# Side-chain edits in a nanobody against a SnoaL-like protein

The target was a SnoaL-like domain-containing protein from Pseudomonadota, and the site was a surface of helix, strand and loop residues.

Target sequence: MTANFTGPLEDRVAIREVIETYADAVNRFDEELWASLWVEDSHWDLSHYPELGIVNGKRAIVDLWRSAMPAYPQLSFMVTIGAIRVDGDAAEARAYISEVYAEPGTERDKRARACYNDRLVRRDGRWFLQSRVFNIIHQT

Starting nanobody (VHH): QLQLVESGGGLVQAGGSMRLSCAASGTFNIILMGWHRQAPGKQRELVAKIFVRFPKYDDSVKGRFTISRDNTKNTVYLQMNSLKVEDTAVYYCAALVDAKSNDLYWGQGTQVTVSS

Predicted structure:
Amino acid sequence: MTANFTGPLEDRVAIREVIETYADAVNRFDEELWASLWVEDSHWDLSHYPELGIVNGKRAIVDLWRSAMPAYPQLSFMVTIGAIRVDGDAAEARAYISEVYAEPGTERDKRARACYNDRLVRRDGRWFLQSRVFNIIHQT
Amino acid sequence: QLQLVESGGGLVQAGGSMRLSCAASGTFNIILMGWHRQAPGKQRELVAKIFVRFPKYDDSVKGRFTISRDNTKNTVYLQMNSLKVEDTAVYYCAALVDAKSNDLYWGQGTQVTVSS
């Protein structure tokens, strides 16, 4: 039997809220809130885009996000969580992403569908993103 | 349109130092800037790149080259120390403006020649 949601209910709810807060921070362009979701020794794997690659460390992750987001002032970021599996102070999650944004320098909408494969860690009673692996599904 | 203008190249003796500059102009948001080089008969290769303040270097230049970016200007620098003959190449400035693209903007290049 394969279960998509395993582990203590309180942990699964907290992790869901981390992933949904991530989406809210993107939609509101709230850098401080977005940054707060990452642990210091974290990894953002954007290897689908070779020039971005794997970004290691919270400070580098936030620097990239700050640099990139002004190009997309009307970006919409929607998430549907597919799985959360908790094992003690570690967890895995799968989140499906739908983005709508204006192509830079134009008013034409572009669409991207992607999946994040996440690892999370609990520290000091809170859950944080330790790694997110970006996988594109379709992009127009 | 984005324009990238390199400066600072030339001739230098092995063991010497040189500083390259690249200024970007135009209305745009630059995600990263960097330097690539192309030696005669070889493919263009990454030398160094920097998002805002976190650099990445090719192993062949690590410890000898330093990339930096002026936070108040759209300008990137490459400080090249302990230069070797094998560093001889045309050095190209590069910039990325769309995180959802693989397309780099390129400068015209500047020649760096290291003589023994």
């Amino acid at each position: 039997m394969t279960a998509n949601f395993t582990g203590p209910l309180e942990d699964r709810v907290a992790i869901r809220e981390v992933i949904e807060t991530y989406a809210d921070a993107v939609n509101r362009f709230d850098e401080e809130l977005w940054a707060s979701l990452w642990v210091e020794d974290s990894h953002w794997d954007l290897s689908h885009y070779p020039e971005l690659g794997i970004v290691n460390g919270k400070r580098a992750i936030v620097d990239l996000w700050r640099s990139a987001m002004p190009a997309y002032p009307q970006l919409s970021f929607m998430v549907t969580i597919g799985a959360i599996r908790v094992d003690g102070d570690a967890a895995e999650a799968r989140a499906y992403i739908s983005e709508v944004y204006a192509e830079p320098g134009t008013e034409r909408d572009k669409r991207a569908r992607a999946c994040y494969n996440d690892r999370l860690v609990r520290r000091d009673g809170r859950w944080f993103l330790q790694s997110r692996v970006f996988n594109i599904i379709h992009q127009t | 349109q984005l324009q990238l203008v390199e400066s600072g190249g030339g001739l230098v003796q092995a063991g010497g130092s040189m500083r390259l500059s690249c200024a970007a102009s135009g209305t745009f948001n630059i995600i990263l800037m960097g330097w690539h080089r192309q030696a005669p008969g070889k493919q263009r290769e990454l030398v160094a790149k920097i998002f805002v303040r976190f650099p990445k270097y090719d192993d062949s230049v690590k410890g000898r080259f330093t990339i930096s970016r002026d936070n108040t200007k759209n300008t990137v620098y490459l400080q090249m120390n302990s230069l070797k003959v094998e560093d001889t190449a045309v050095y190209y400035c590069a910039a990325l403006v769309d995180a959802k693209s693989n397309d780099l903007y390129w400068g015209q290049g500047t020649q760096v020649t290291v003589s023994s």

The site included the target's H48–L52 loop, nearby V55, a helical stretch from R59 to P70, and a patch around Y72, E99, Y101, P104 and Q139. Numbering is sequential along each chain and follows no antibody scheme. All structures and binding effects here came from computation rather than measurement. Each design was made from the baseline, the best design up to that point, and compared with it.

Design 1. The binder received L32I in CDR1 and F51L in CDR2. L32 had rested against target E51, and F51 against target V55 and L64. The predicted outcome for engagement of the target was an improvement, and this became the baseline. I32 kept its predecessor's contact, L51 lightly brushed target L52, V55 and L64, and binder V52 gained packing against target L64 and S67. The smaller leucine may have let CDR2 settle closer to the helix, though neither edit was tested alone.

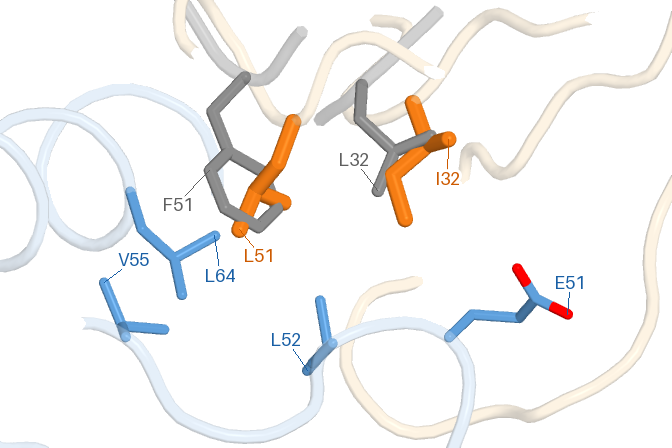
Binder edits F51L and L32I, with old side chains in gray, new ones in orange, and target E51, L52, V55 and L64 in blue. The close-ups each come from a single predicted structure, whose polar contacts are dashed; the text follows the consensus of the predictions, so the two can differ.

Design 2. L104Y replaced a CDR3 leucine that lay against target E51. Predicted binding worsened sharply, and the baseline stayed. The variant could not be placed reliably on the target, so there were no new contacts to read. Tyrosine's large, rigid ring may not have fitted where leucine had.

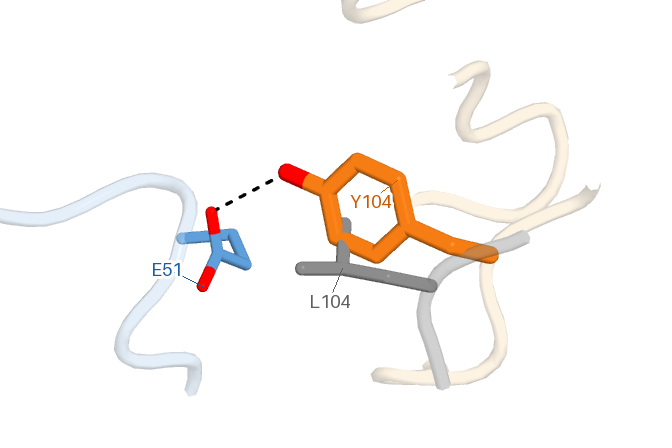
Binder edit L104Y beside target E51.

Design 3. L51P changed the CDR2 leucine that grazed target L52, V55 and L64. With this edit, binding was expected to be far poorer, so leucine remained. No dependable binding arrangement emerged. Proline restricts the backbone and lacks an amide hydrogen, so it may have distorted CDR2.

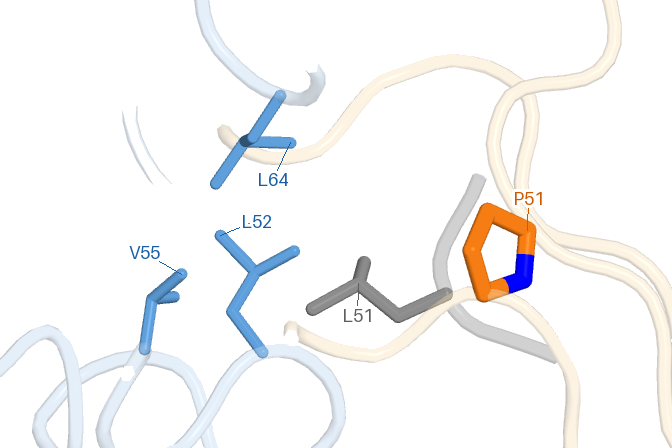
Binder edit L51P laid onto the earlier design's pose, with target L52, V55 and L64.

Design 4. K100V and N102D were made together in CDR3. K100 had formed a salt bridge with target E99, lain against target Y72 and Y101, and hydrogen-bonded to Y72 through its backbone. N102 had skimmed target Y49, P50 and E51. The computed outcome was a large loss, and both edits were dropped. The modelled complex was too uncertain to interpret. Valine lacks lysine's reach and charge, and aspartate might have repelled target E51, but either edit could have been responsible.

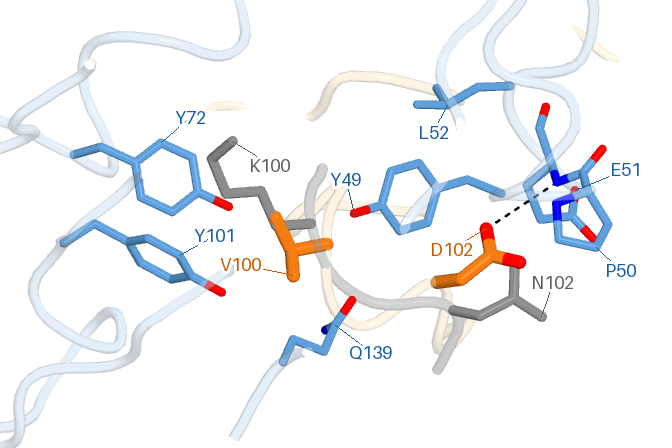
Binder edits K100V and N102D with target Y49, P50, E51, Y72, Y101 and Q139.

Design 5. I32L restored the starting CDR1 leucine, and S101A removed a hydroxyl from CDR3. I32 had sat against target E51, while S101 had only grazed target Y49. Modelled binding improved, and both edits entered the baseline. L32 still met target E51, and A101 made no consistent contact. Binder L51 gained packing against target L52, while binder N102 settled against target E51 and hydrogen-bonded to its backbone. These changes suggested a small repositioning of the loops, which could not be credited to either edit alone.

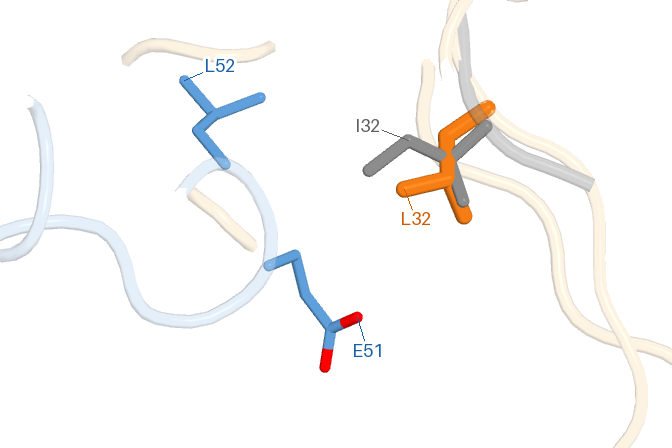
Binder edit I32L with target E51 and L52.

Design 6. The binder edits were V52Y and N102T. V52 had contacted D63, L64 and S67 on the target helix; N102 had lain against target Y49 and E51, hydrogen-bonding to the latter's backbone. With this pair, binding was expected to be poorer, and the baseline stood. Y52 retained only target D63, and T102 had no stable partner. Binder I31 also lost target S67, and binder L51 lost target L52. The bulky tyrosine may have displaced its neighbours, or the shorter threonine may have failed to reach the target loop.

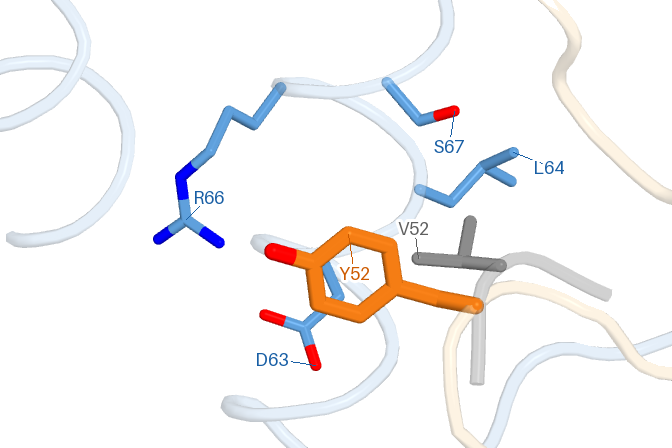
Binder edit V52Y with target D63, L64, R66 and S67.

Design 7. L32N put a polar amide in place of the CDR1 leucine touching target E51. The predicted outcome for engagement was a large loss, so L32 was kept. No trustworthy pose was found. Glutamate has nonpolar carbons beneath its charged tip, and leucine probably covered these better than the smaller, polar asparagine could.

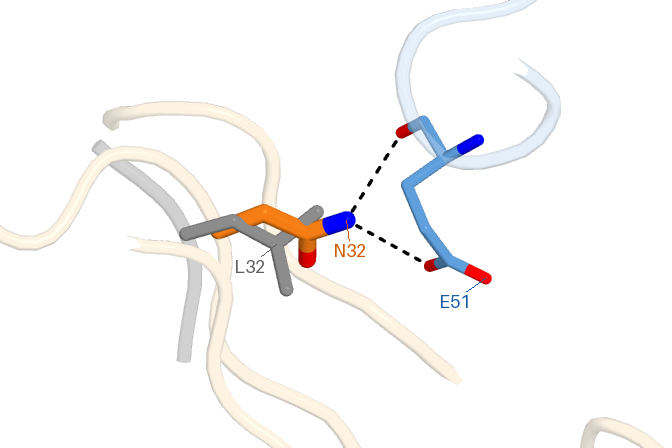
Binder edit L32N next to target E51.

Design 8. F54R in CDR2 was paired with L96D in CDR3. F54 had leaned on target A60 and D63, and L96 had marginal contact with target E51 and L52. Computed binding worsened greatly, and neither edit was retained. The binder's placement was unresolved. Aspartate near target E51, or another arginine near target R59, could have caused repulsion, but their effects could not be separated.

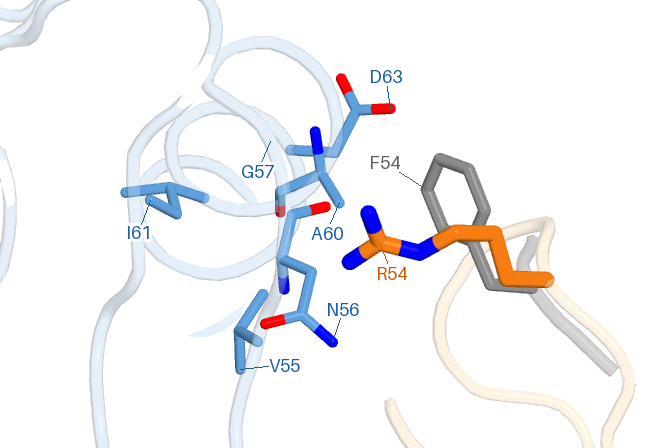
Binder edit F54R overlaid on the earlier design's pose, with target V55, N56, G57, A60, I61 and D63.

Design 9. F54T alone replaced the binder's aromatic ring against target A60 and D63 with a small polar side chain. With this edit, binding was expected to be better, and it was carried into the baseline. T54 only brushed target A60. Target L64 now met binder L51 in place of V52, and binder N102 lost its packing against target E51. Removing the ring may have let CDR2 sit more comfortably, although the contacts did not clearly explain the gain.

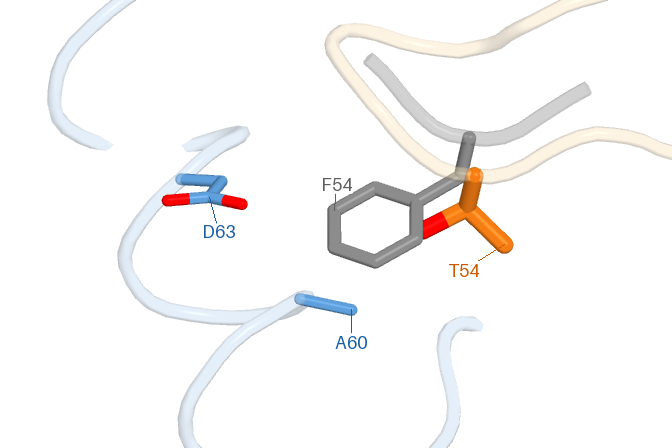
Binder edit F54T with target A60 and D63.

Design 10. The binder received L32Q and K100N. L32 had rested on target E51; K100 had paired with target E99, lain along target Y72 and Y101, and made backbone hydrogen bonds to target Y72 and Q139. The modelled outcome was a large loss, leaving the baseline unchanged. Q32 hydrogen-bonded to target E51, but N100 merely skimmed target Y49, Y72, Y101 and Q139. Binder D98 lost target P104, and binder A99 lost its backbone bond to target Y72. Losing the long, charged lysine plausibly loosened CDR3, though L32Q may have contributed.

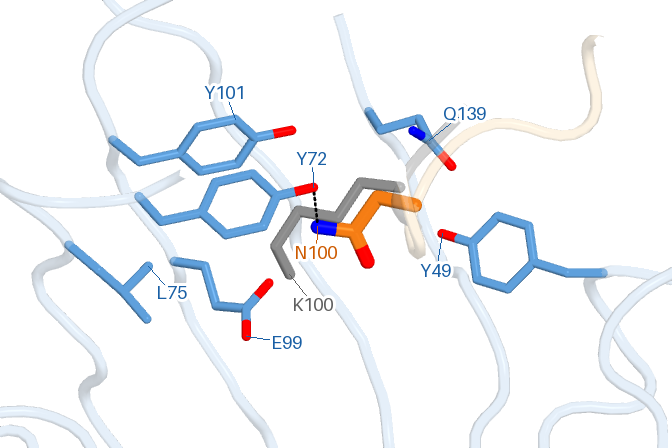
Binder edit K100N with target Y49, Y72, L75, E99, Y101 and Q139.

Design 11. L51D and N102L changed CDR2 and CDR3. L51 had nestled against target L52 and L64, and N102 against target Y49. Predicted binding worsened severely, and the pair was set aside. No reliable complex was obtained. A charged aspartate between two target leucines would be costly to shield from water, a plausible cause that could not be distinguished from the effect of N102L.

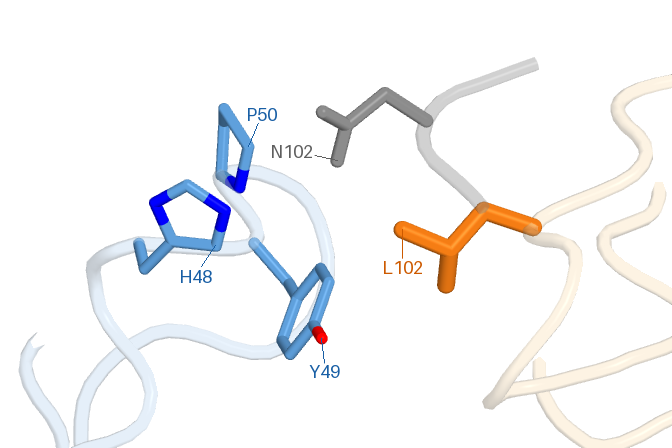
Binder edit N102L superimposed on the earlier design's pose, with target H48, Y49 and P50.

Design 12. L32R and A99Y enlarged two binder side chains. L32 had contacted target E51, and A99 had hydrogen-bonded through its backbone to target Y72. With these edits, binding was expected to be poorer, and neither was kept. R32 formed a salt bridge with target E51, while Y99 preserved the backbone bond and pressed against target Y49, L52, A68, M69 and Y72. Binder V52 and L96 also gained packing, but binder K49 lost its hydrogen bond to the backbone of target E51. The contacts did not readily explain the result; that lost bond or crowding may have outweighed the additions.

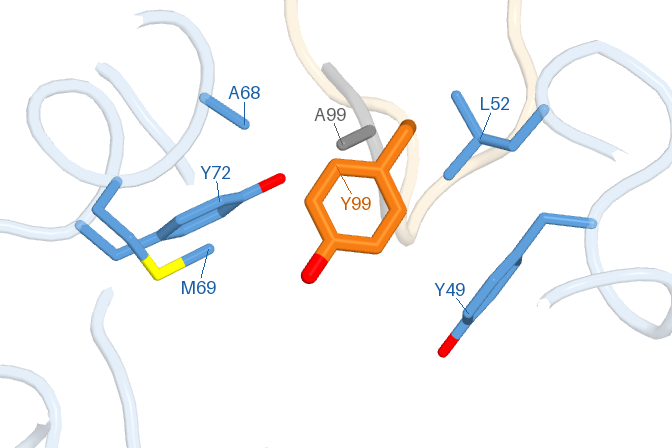
Binder edit A99Y with target Y49, L52, A68, M69 and Y72.

Design 13. The binder edits were R53V and D98E. R53 had formed a salt bridge with target D63 while lying against the similarly charged target R59. D98 had hydrogen-bonded to target Y72 and touched both it and target P104. The computed outcome for engagement was a large loss, so the baseline remained. V53 hardly reached target D63, and E98 kept only target P104. Binder K100 lost its backbone bond to target Q139, although it and binder V52 gained some packing. The missing salt bridge, the longer acid's poorer hydrogen-bond geometry, or both probably mattered.

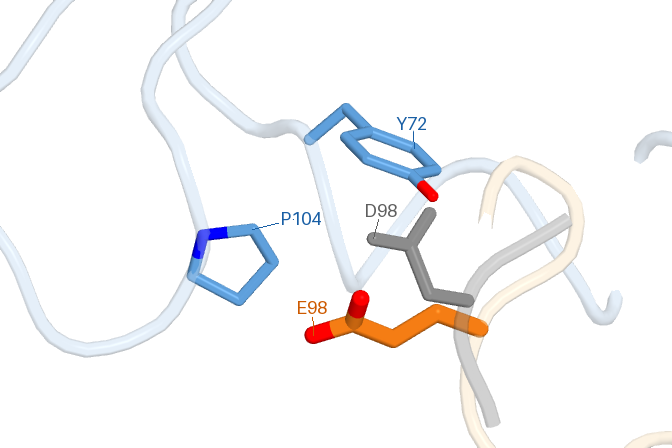
Binder edit D98E with target Y72 and P104.

Design 14. I31S in CDR1 accompanied N102V in CDR3. I31 had covered target S67 and A68, and N102 had rested on target Y49. Modelled binding worsened, and both edits were discarded. S31 hydrogen-bonded to target S67, V102 found no lasting contact, and binder K100 lost its backbone bond to target Q139. The new hydrogen bond apparently did not repay what the two edits together removed.

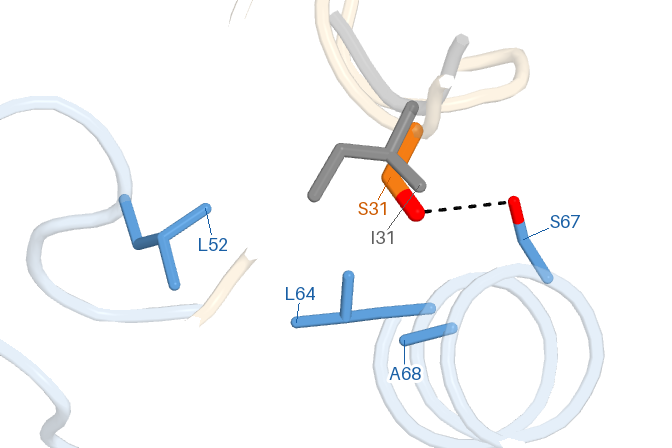
Binder edit I31S with target L52, L64, S67 and A68.

Design 15. R53G removed the CDR2 side chain that paired with target D63 and lay beside target R59. With this edit, binding was expected to be poorer, so arginine stayed. G53 had no persistent contact, and target L64 met binder V52 instead of L51. This single edit suggested that arginine's salt bridge and packing outweighed the nearby like charge, although glycine's flexibility might also have loosened the loop.

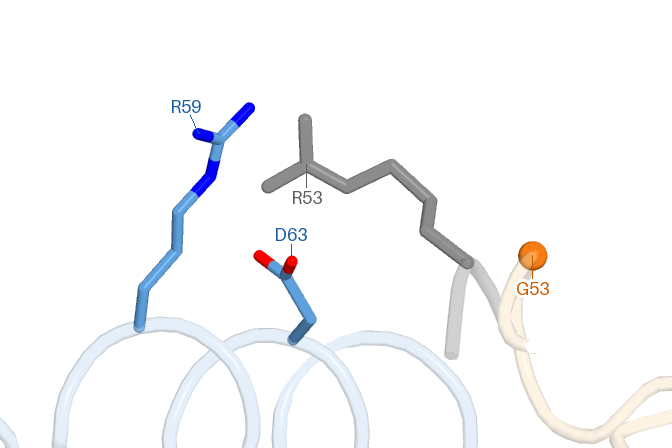
Binder edit R53G with target R59 and D63.

Design 16. L51Y and T54G both changed CDR2. L51 had fitted against target L52 and L64, while T54 had grazed target A60. The predicted outcome was a large loss, and the baseline was retained. Y51 lay against target L52 and hydrogen-bonded to its backbone, while G54 had no regular partner. Binder R53 left target R59 and its salt bridge with target D63, bonding instead to the backbone of target I54. Binder V52 gained target L64, and binder I31 lost target S67. Tyrosine's bulk or glycine's freedom may have rearranged CDR2.

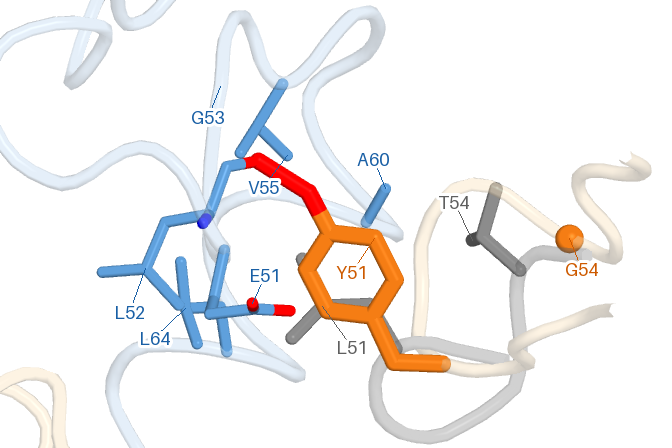
Binder edits L51Y and T54G with target E51, L52, G53, V55, A60 and L64.

The best design overall was design 9, which differed from the start by F51L, F54T and S101A. Its predicted binding was far better than the start's, and its interface was modelled with confidence.

Final sequence: QLQLVESGGGLVQAGGSMRLSCAASGTFNIILMGWHRQAPGKQRELVAKILVRTPKYDDSVKGRFTISRDNTKNTVYLQMNSLKVEDTAVYYCAALVDAKANDLYWGQGTQVTVSS

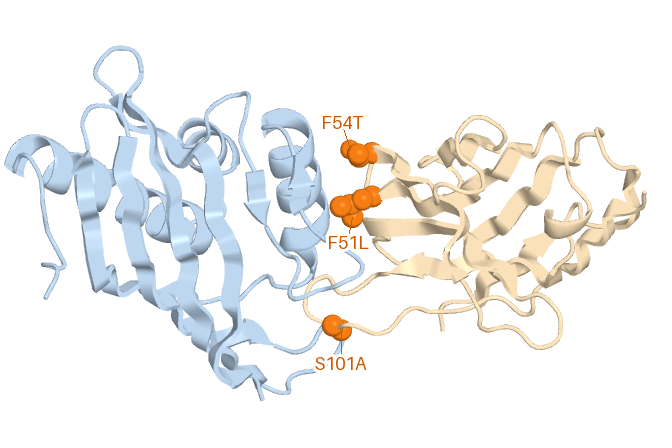
The whole final complex, with the target in pale blue, the binder in pale orange, and side chains that differ from the start as orange spheres.

Against this target, the predictions favored a CDR3 held at target Y72 by hydrogen bonds from binder D98 and the backbones of A99 and K100. A short acid suited position 98, and a long, positive side chain at 100 reached target E99 while lying along target Y72 and Y101. Around target E51, they favored leucines at binder positions 32 and 104, with binder K49 supplying a salt bridge and a hydrogen bond. Binder N102 rested on target Y49; every design replacing it fared worse, though each carried another edit.

Along the helix, the favored binder had N29 bonded to the backbone of target S67, aliphatic side chains at I31, L51 and V52, and a positive R53 facing target D63. Small threonine was preferred to phenylalanine at binder position 54.

Predictions for single edits argued against asparagine at binder position 32, proline at 51, glycine at 53 and tyrosine at 104. Paired edits argued, less directly, against shortening binder K100, adding acids near target E51 and L52, or placing tyrosine at binder positions 51, 52 or 99, even where it added contacts.